# A nanobody on the helices of a DUF1617 protein

How does a binder hold on to helices whose greasy side chains lie among charged and polar ones? Covering hydrocarbon is generally favorable, but every polar group buried along with it gives up water and needs a new partner. That is the problem posed by our target, a DUF1617 family protein from Carnobacteriaceae, or possibly one domain of it. All structures and binding effects here are predicted by computation, and none is measured.

Target: MKNYEIANINGVLMELLDQPIKGKLKFKLFKLKVELENKLKVVSETLKDVEDEEERTEIINEEQEVSFETFEESDLENLELSIRQLSALQPILKGEC

Starting nanobody: QVQLAESGGGLVQAGGSLRLSCAASGRLSDFNAAGWFRQAPGKERDFVAGIDIIFRNTYYADSVKGRFTITRDNYKNTLYLQMDSLKPEDTAVYYCKGDNGFNYGSPSGGVWGQGTLVTVSS

Here is the predicted structure of the unmutated complex.
């Protein structure tokens, strides 16, 4: 998963904080949020010292492995999502078990 | 340690506009994220708007989307909240938050300003 994708997914999760979510999905999203925050912390420490925009672009496009329980499209159907939010969440649907 | 100070609050009529400022004593870029929260009387502190400083993305609570705009000025180390089409429901103490993690939508943790009161009259 690319670093900018990780950041976009984390941002969508922050936008969903006030939405009522069923118990199982809530725990899956919480575990995902924790994992994404841990990955972003490492990237942020690297990016804080980078002033060159080309180097920055390389880093935000680098991939990291993200460990999460696979999400089905039916899980997302229970959420009120904009098209932008749904598009940002696509990478968590690709990790089917 | 970076400190935050809000300004620009006041009394405004419904439909009006107001711009809040949050001045940092150091560099805003020392945070991973920054944002605005608000607390109405008898309520918890709620997320309003946030900026991911690292990845340069902005996020808004549904209740303010399309009406409020968050921006920052790196030269002035200042975070802004432009509030348009104000409603009486927007009346609250507005707080600026700086966060060294990516939990800028939660009232937990972070560095907070003292708050600035916004009152929207009907």

Numbering runs sequentially along each chain, without an antibody scheme. Every mutation is in the nanobody, whose binding loops are CDR1, CDR2 and CDR3. Each step is compared with the reference, the best design so far, which is initially the starting nanobody.

## The CDR3 and CDR2 loops

Q: What's the likely effect of changing Tyr104 to Arg?

A: Likely a loss in binding. In CDR3, Tyr104 rests against the target's Met14, whereas the Arg variant has no reliable modelled pose. A charged group is probably a poor substitute for a ring beside methionine's nonpolar side chain.

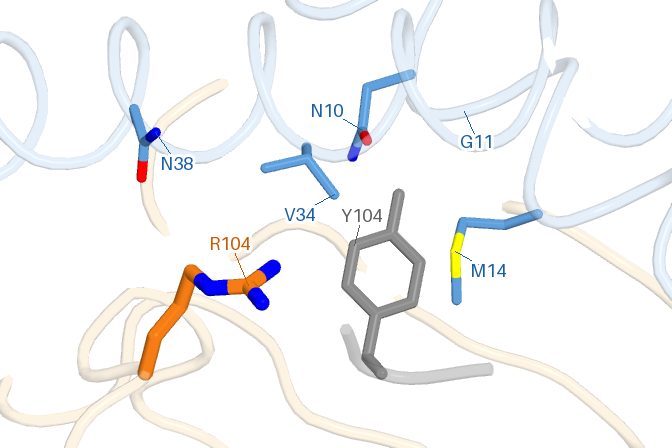
Tyr104 to Arg, laid onto the earlier pose near the target's Asn10, Gly11 and Met14, with the old side chain gray, the new one orange and target residues blue. Only one of the repeated predictions is pictured each time, with dashes for its possible hydrogen bonds; some don't hold up in repeat predictions, and the text doesn't count them.

Q: What do Phe55 to Tyr and Phe102 to Trp together do to affinity?

A: They lower predicted affinity sharply. Phe55 of CDR2 sits among the target's Asn3, Tyr4, Ala7, Leu40, Val43 and Ile60. Phe102 of CDR3 covers the target's Leu40 and Ser44, with its backbone hydrogen-bonded to Asn10. The variant cannot be placed with confidence. A buried hydroxyl or an oversized ring could be responsible, but we cannot separate the two.

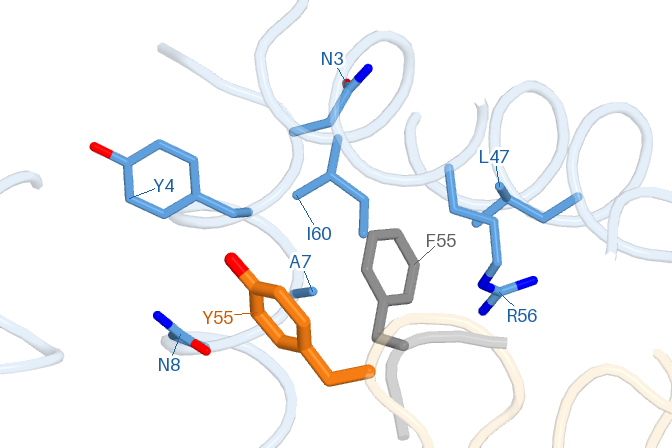
Phe55 to Tyr, with the target's Asn3, Tyr4, Ala7, Leu47 and Ile60.

Q: Weaker or stronger: the binder with Asp52 changed to Glu?

A: Weaker, by prediction. Asp52 in CDR2 only grazes the target's Ala7, and the Glu variant has no dependable pose. There may be little room for a longer acid, though so faint a contact explains little.

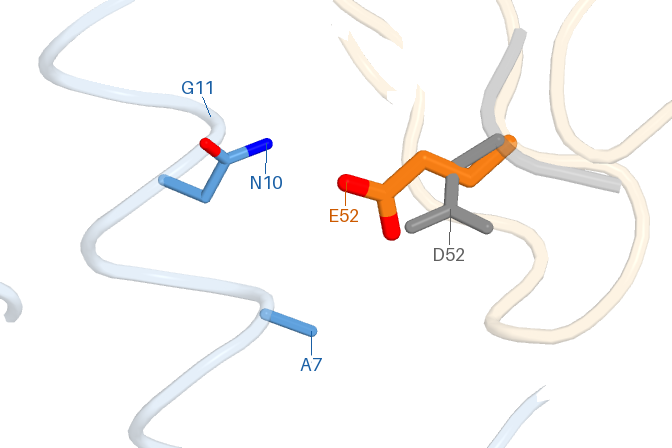
Asp52 to Glu, with the target's Ala7, Asn10 and Gly11.

## CDR1 and the surface from Met14 to Lys48

Q: Does Asn32 to Gln weaken the interaction?

A: No, the modelled interaction tightens. In CDR1, Asn32 hydrogen-bonds to the target's Ser44 and Lys48, while Gln keeps only the Ser44 bond. Elsewhere, the binder's Phe102 gains contact with the target's Glu37, and Phe55 leaves the target's Asn3, Tyr4 and Ile60. Perhaps the longer amide lets the loops settle more comfortably. The reference now carries Gln32.

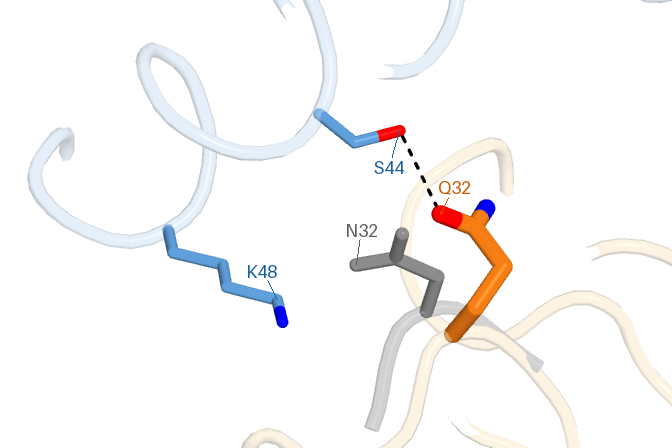
Asn32 to Gln, with the target's Ser44 and Lys48.

Q: What's the likely effect of Gly105 to Lys?

A: Likely a large loss in binding. Gly105 in CDR3 just brushes the target's Met14, and with Lys no convincing pose emerges. The target's Glu15 offers an opposite charge nearby, but placing an ammonium group beside methionine may cost more than that attraction repays.

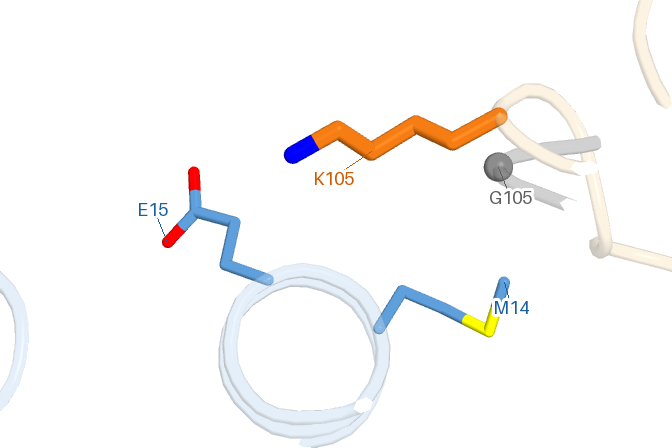
Gly105 to Lys, with the target's Met14 and Glu15.

Q: What happens to affinity when Phe55 goes to Gly and Tyr104 to Arg?

A: It is predicted to fall steeply. The mutations remove the ring lying against the target's Ala7, Leu40, Val43 and Leu47, and the ring on its Met14. The resulting pose is uncertain. Arg104 was already unfavorable alone, and emptying the space at 55 plausibly adds to the damage.

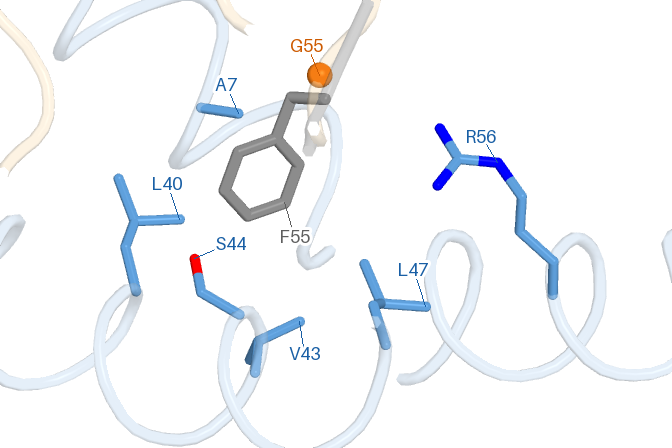
Phe55 to Gly, laid onto the earlier pose near the target's Ala7, Leu40, Val43 and Leu47.

Q: Weaker or stronger: the binder with Tyr59 changed to His?

A: Neither, as computed. Both rings at this CDR2 position lie against the target's Gly11, Met14 and Glu15, and His adds a hydrogen bond to Glu15. Such a bond competes with water, which may be why it buys nothing evident. The reference keeps Tyr59.

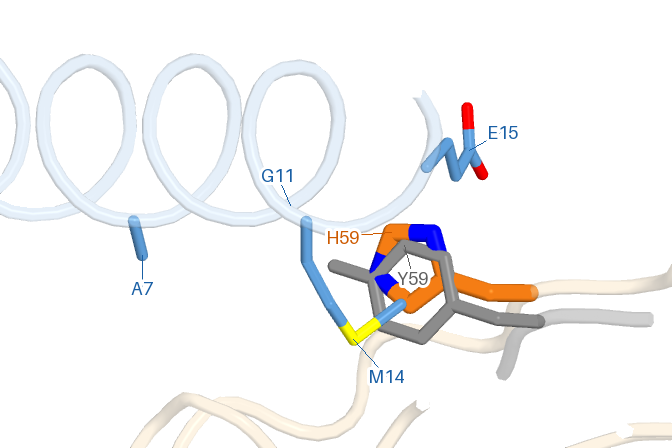
Tyr59 to His, with the target's Gly11, Met14 and Glu15.

Q: Does Phe102 to Gly weaken the interaction?

A: Yes, it is predicted to weaken it greatly. In the reference, Phe102 lies on the target's Glu37 and Leu40 while its backbone bonds to Lys33. The Gly variant finds no trustworthy pose. Glycine can make the same backbone bond in principle, so the likely costs are the missing ring and a floppier loop.

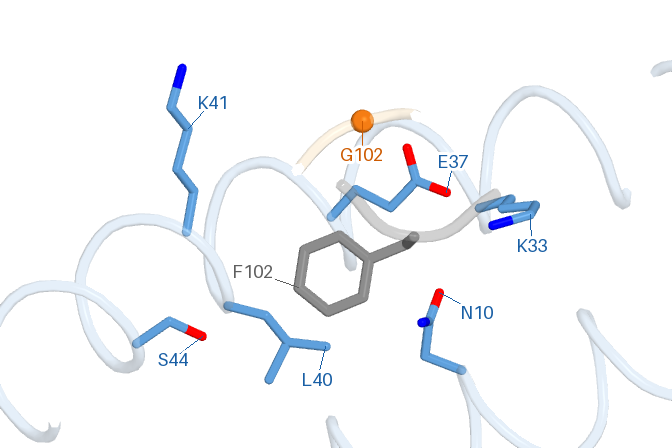
Phe102 to Gly, laid onto the earlier pose near the target's Lys33, Glu37 and Leu40.

Q: What's the likely effect of Thr58 to Ile combined with Tyr104 to Trp?

A: Likely a gain in binding. Neither Thr nor Ile at 58, in CDR2, touches the target consistently. Trp104 takes over tyrosine's contact with the target's Met14, and the binder's Phe102 regains a backbone bond to the target's Asn10. A broader ring could cover methionine better, or Ile could steady its own strand, so neither earns sole credit. Both enter the reference.

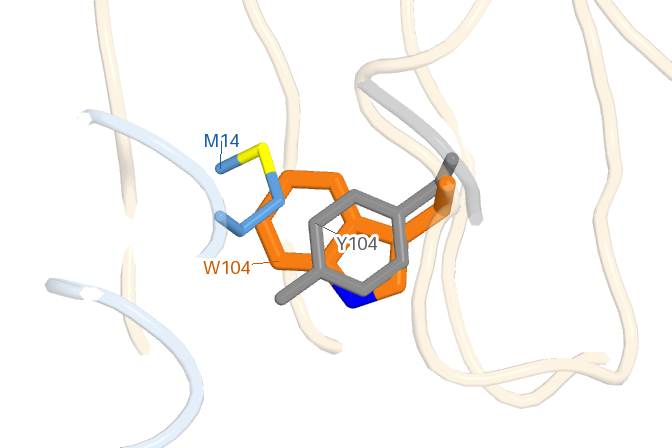
Tyr104 to Trp, with the target's Met14.

## Polar and nonpolar neighbors of Ser44 and Leu40

Q: What does Gln32 to Asp do to affinity?

A: It lowers predicted affinity. Asp keeps the bond to the target's Ser44 and adds a salt bridge to its Lys48. Meanwhile the binder's Ile54 loses the target's Lys48, Phe102 loses Glu37, and Phe55 shifts from Leu47 toward Asn3, Tyr4 and Ile60. The salt bridge apparently fails to pay for this rearrangement and for stripping water from an acid.

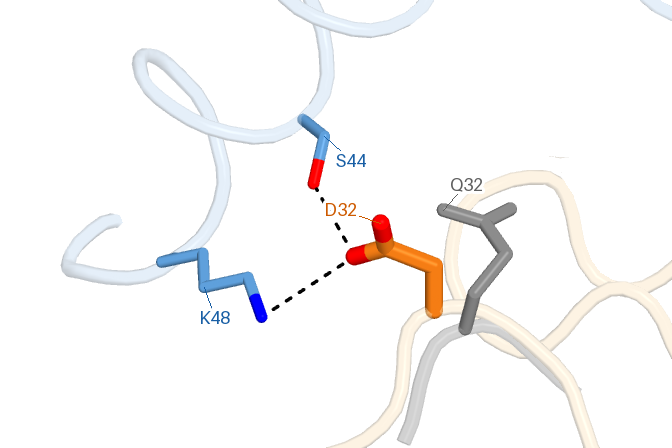
Gln32 to Asp, with the target's Ser44 and Lys48.

Q: Weaker or stronger: the binder with Ile54 changed to Asn and Asn100 to Arg?

A: Much weaker, in the model. Ile54 of CDR2 presses on the target's Ser44, Leu47 and Lys48. Asn retains Leu47 and the backbone bond to the target's Arg56, but trades the other packing for a hydrogen bond to Ser44. In CDR3, Asn100 scarcely reaches the target's Lys48, and Arg finds no lasting partner. The binder's Phe102 also loses its bond to the target's Asn10. Reduced nonpolar cover is a plausible cause, though either mutation could contribute.

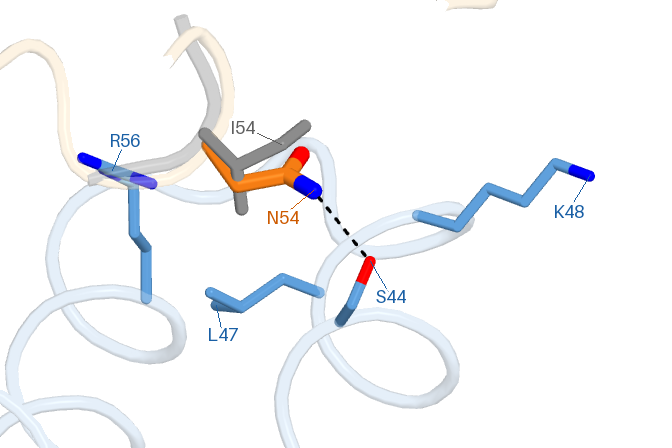
Ile54 to Asn, with the target's Ser44, Leu47, Lys48 and Arg56.

Q: Do Tyr59 to Arg and Phe102 to His together weaken the interaction?

A: Yes, the computed weakening is large. Arg59 forms a salt bridge with the target's Glu15, but gives up Gly11 and Met14 and approaches the like charge of the target's Arg84. His102 holds the target's Leu40 and Asn10, while losing the packing on Glu37 and Lys41 and the backbone bond to Lys33. Both positions cover less surface, and the blame may be shared.

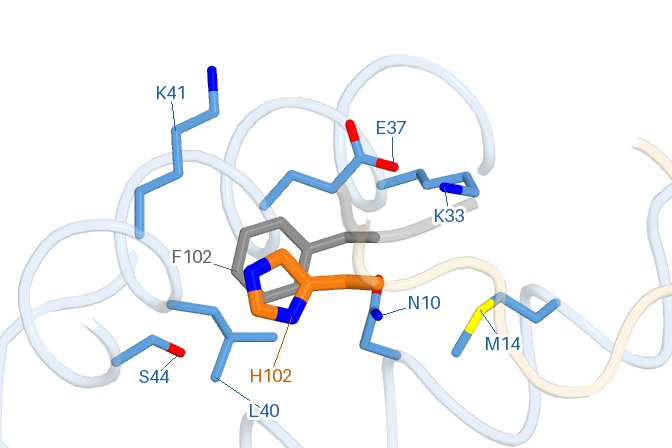
Phe102 to His, with the target's Asn10, Lys33, Glu37, Leu40 and Lys41.

Q: What's the likely effect of Phe55 to Ile?

A: Likely a heavy loss in binding. Ile still touches the target's Ala7 and gains a backbone bond to its Arg56, but misses Leu40, Val43 and Leu47. Backbone bonds from the binder's Asp30 to the target's Lys48, and from Phe102 to Asn10, also disappear. Being greasy seems insufficient here without the reach of a flat ring.

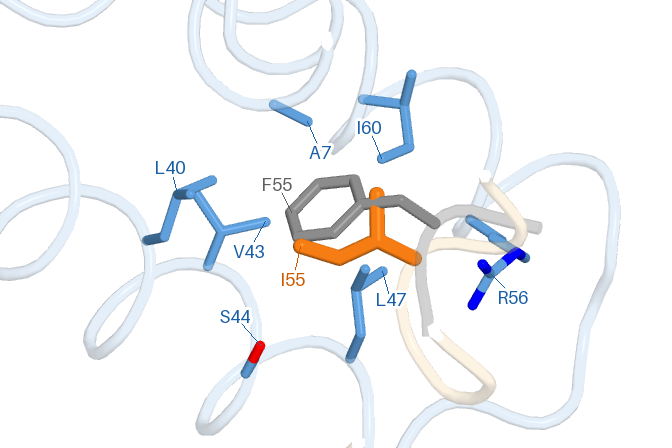
Phe55 to Ile, with the target's Ala7, Leu40, Val43, Leu47 and Arg56.

Q: What does Gln32 to Glu do to affinity?

A: It lowers the expected affinity. Glu keeps the bond to the target's Ser44, packs against that residue and forms a salt bridge to Lys41, but also comes near the target's negative Glu45. The other loops shift as they do with Asp32. Since Glu and Gln are almost the same shape, charge is the likely culprit.

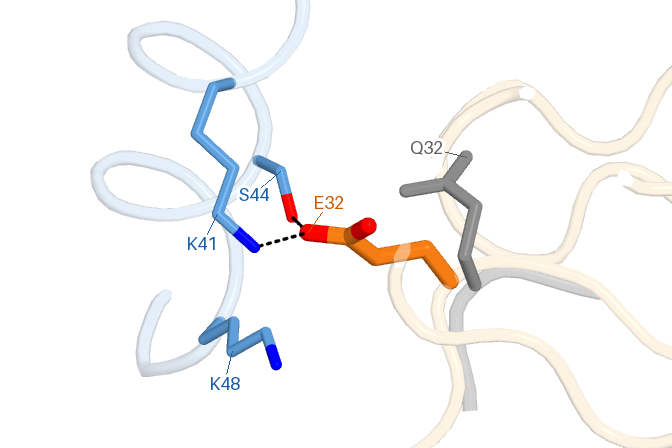
Gln32 to Glu, with the target's Lys41, Ser44 and Lys48.

Q: Weaker or stronger: the binder with Phe55 changed to Glu?

A: Far weaker, by prediction. The ring's partners are the target's Ala7, Leu40, Val43 and Leu47, and none can compensate a buried carboxylate. That probably explains why the variant has no credible pose.

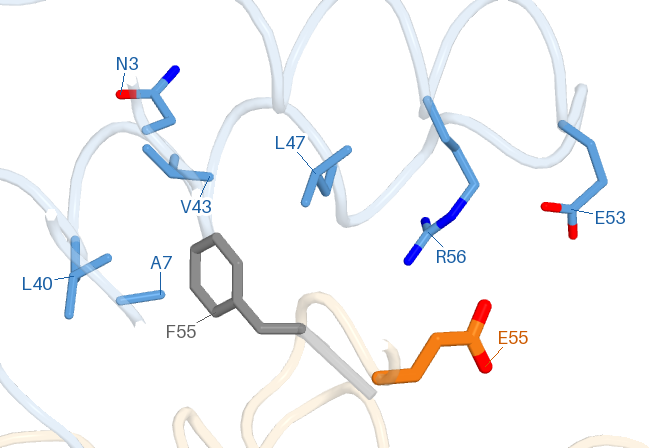
Phe55 to Glu, with the target's Ala7, Leu40, Val43 and Leu47.

## The Met14 patch and the edge of CDR1

Q: Does Gly105 to Phe weaken the interaction?

A: No, it is predicted to tighten it. Where glycine hardly meets the target's Met14, Phe lies against both Met14 and Glu15. The binder's Phe55 also picks up the target's Ile60, and Phe102 picks up Ser44. Set beside the Lys result, this suggests room for a large side chain, provided it is nonpolar. Phe105 joins the reference.

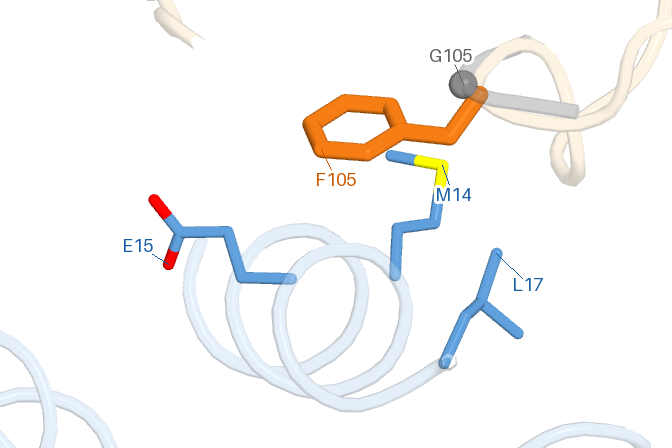
Gly105 to Phe, with the target's Met14, Glu15 and Leu17.

Q: What's the likely effect of returning Trp104 to Tyr?

A: Likely no real change. Either ring rests on the target's Met14. With Tyr, the binder's Phe55, Tyr59 and Phe102 lose the target's Ile60, Glu15 and Ser44 respectively, at no clear cost. With Phe105 present, either aromatic seems to serve, which cautions against crediting Trp alone for the earlier gain. The reference keeps Trp104.

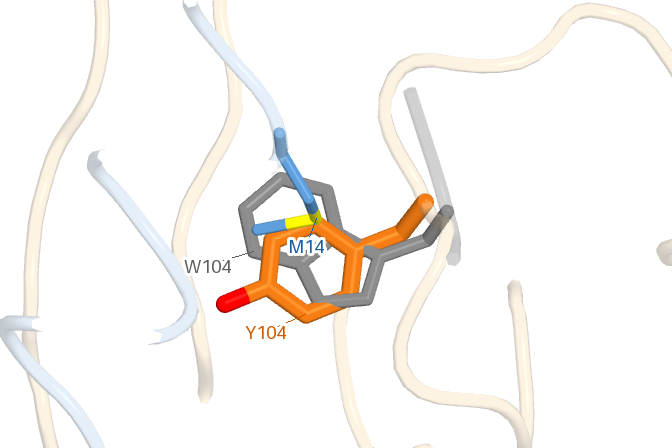
Trp104 to Tyr, with the target's Met14.

Q: What does Ser29 to Lys do to affinity?

A: It leaves predicted affinity about where it is. Ser29 in CDR1 only skims the target's Lys48, and Lys makes no persistent contact, presumably staying in solvent. The reference keeps Ser29.

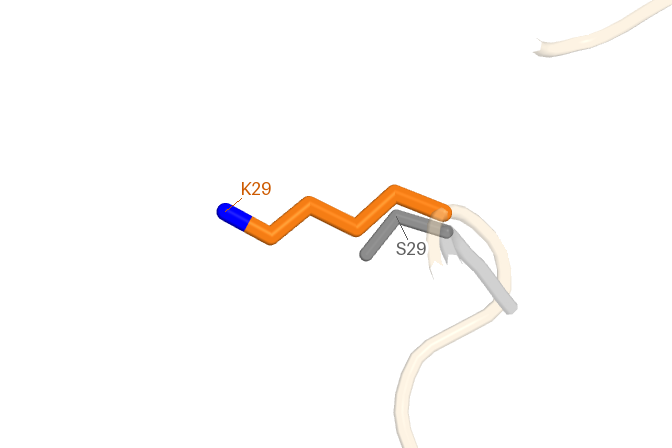
Ser29 to Lys, with no target residue close enough to be drawn.

## The whole interface

The best design carries Asn32 to Gln, Thr58 to Ile, Tyr104 to Trp and Gly105 to Phe. Its interface is modelled with confidence, and it is predicted to bind far better than the starting nanobody.

Final nanobody: QVQLAESGGGLVQAGGSLRLSCAASGRLSDFQAAGWFRQAPGKERDFVAGIDIIFRNIYYADSVKGRFTITRDNYKNTLYLQMDSLKPEDTAVYYCKGDNGFNWFSPSGGVWGQGTLVTVSS

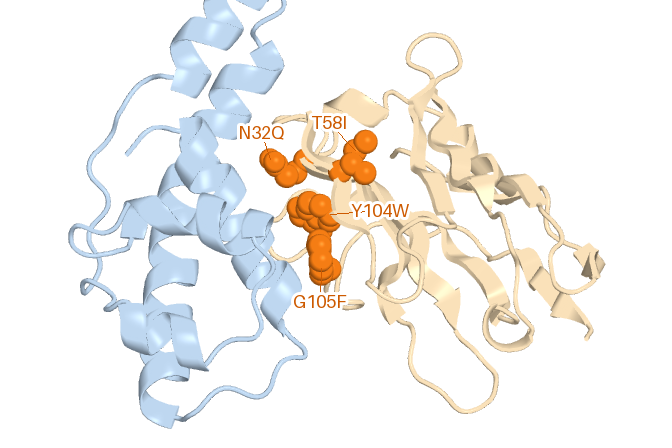
The final complex, with the target pale blue, the binder pale orange and the side chains that differ from the start as orange spheres.

So what does this target want? The predictions favor Phe55 against the target's Ala7, Leu40, Val43 and Leu47, and Phe102 across its Glu37, Leu40 and Lys41. Around the target's Met14 and Glu15 they favor rings: Tyr or His at binder position 59, Trp or Tyr at 104, and Phe at 105. At 32 they prefer neutral Gln, bonded to the target's Ser44. They also support keeping Asp52 and, less directly, Ile54, while the contribution of Ile58 remains unresolved.

They argue against shrinking the rings at 55 and 102, placing an acid at 32 or 55, and putting a positive charge at 104 or 105. No variant that adds a salt bridge comes out ahead, so on this surface the predictions favor well-fitted nonpolar cover over extra charge pairs.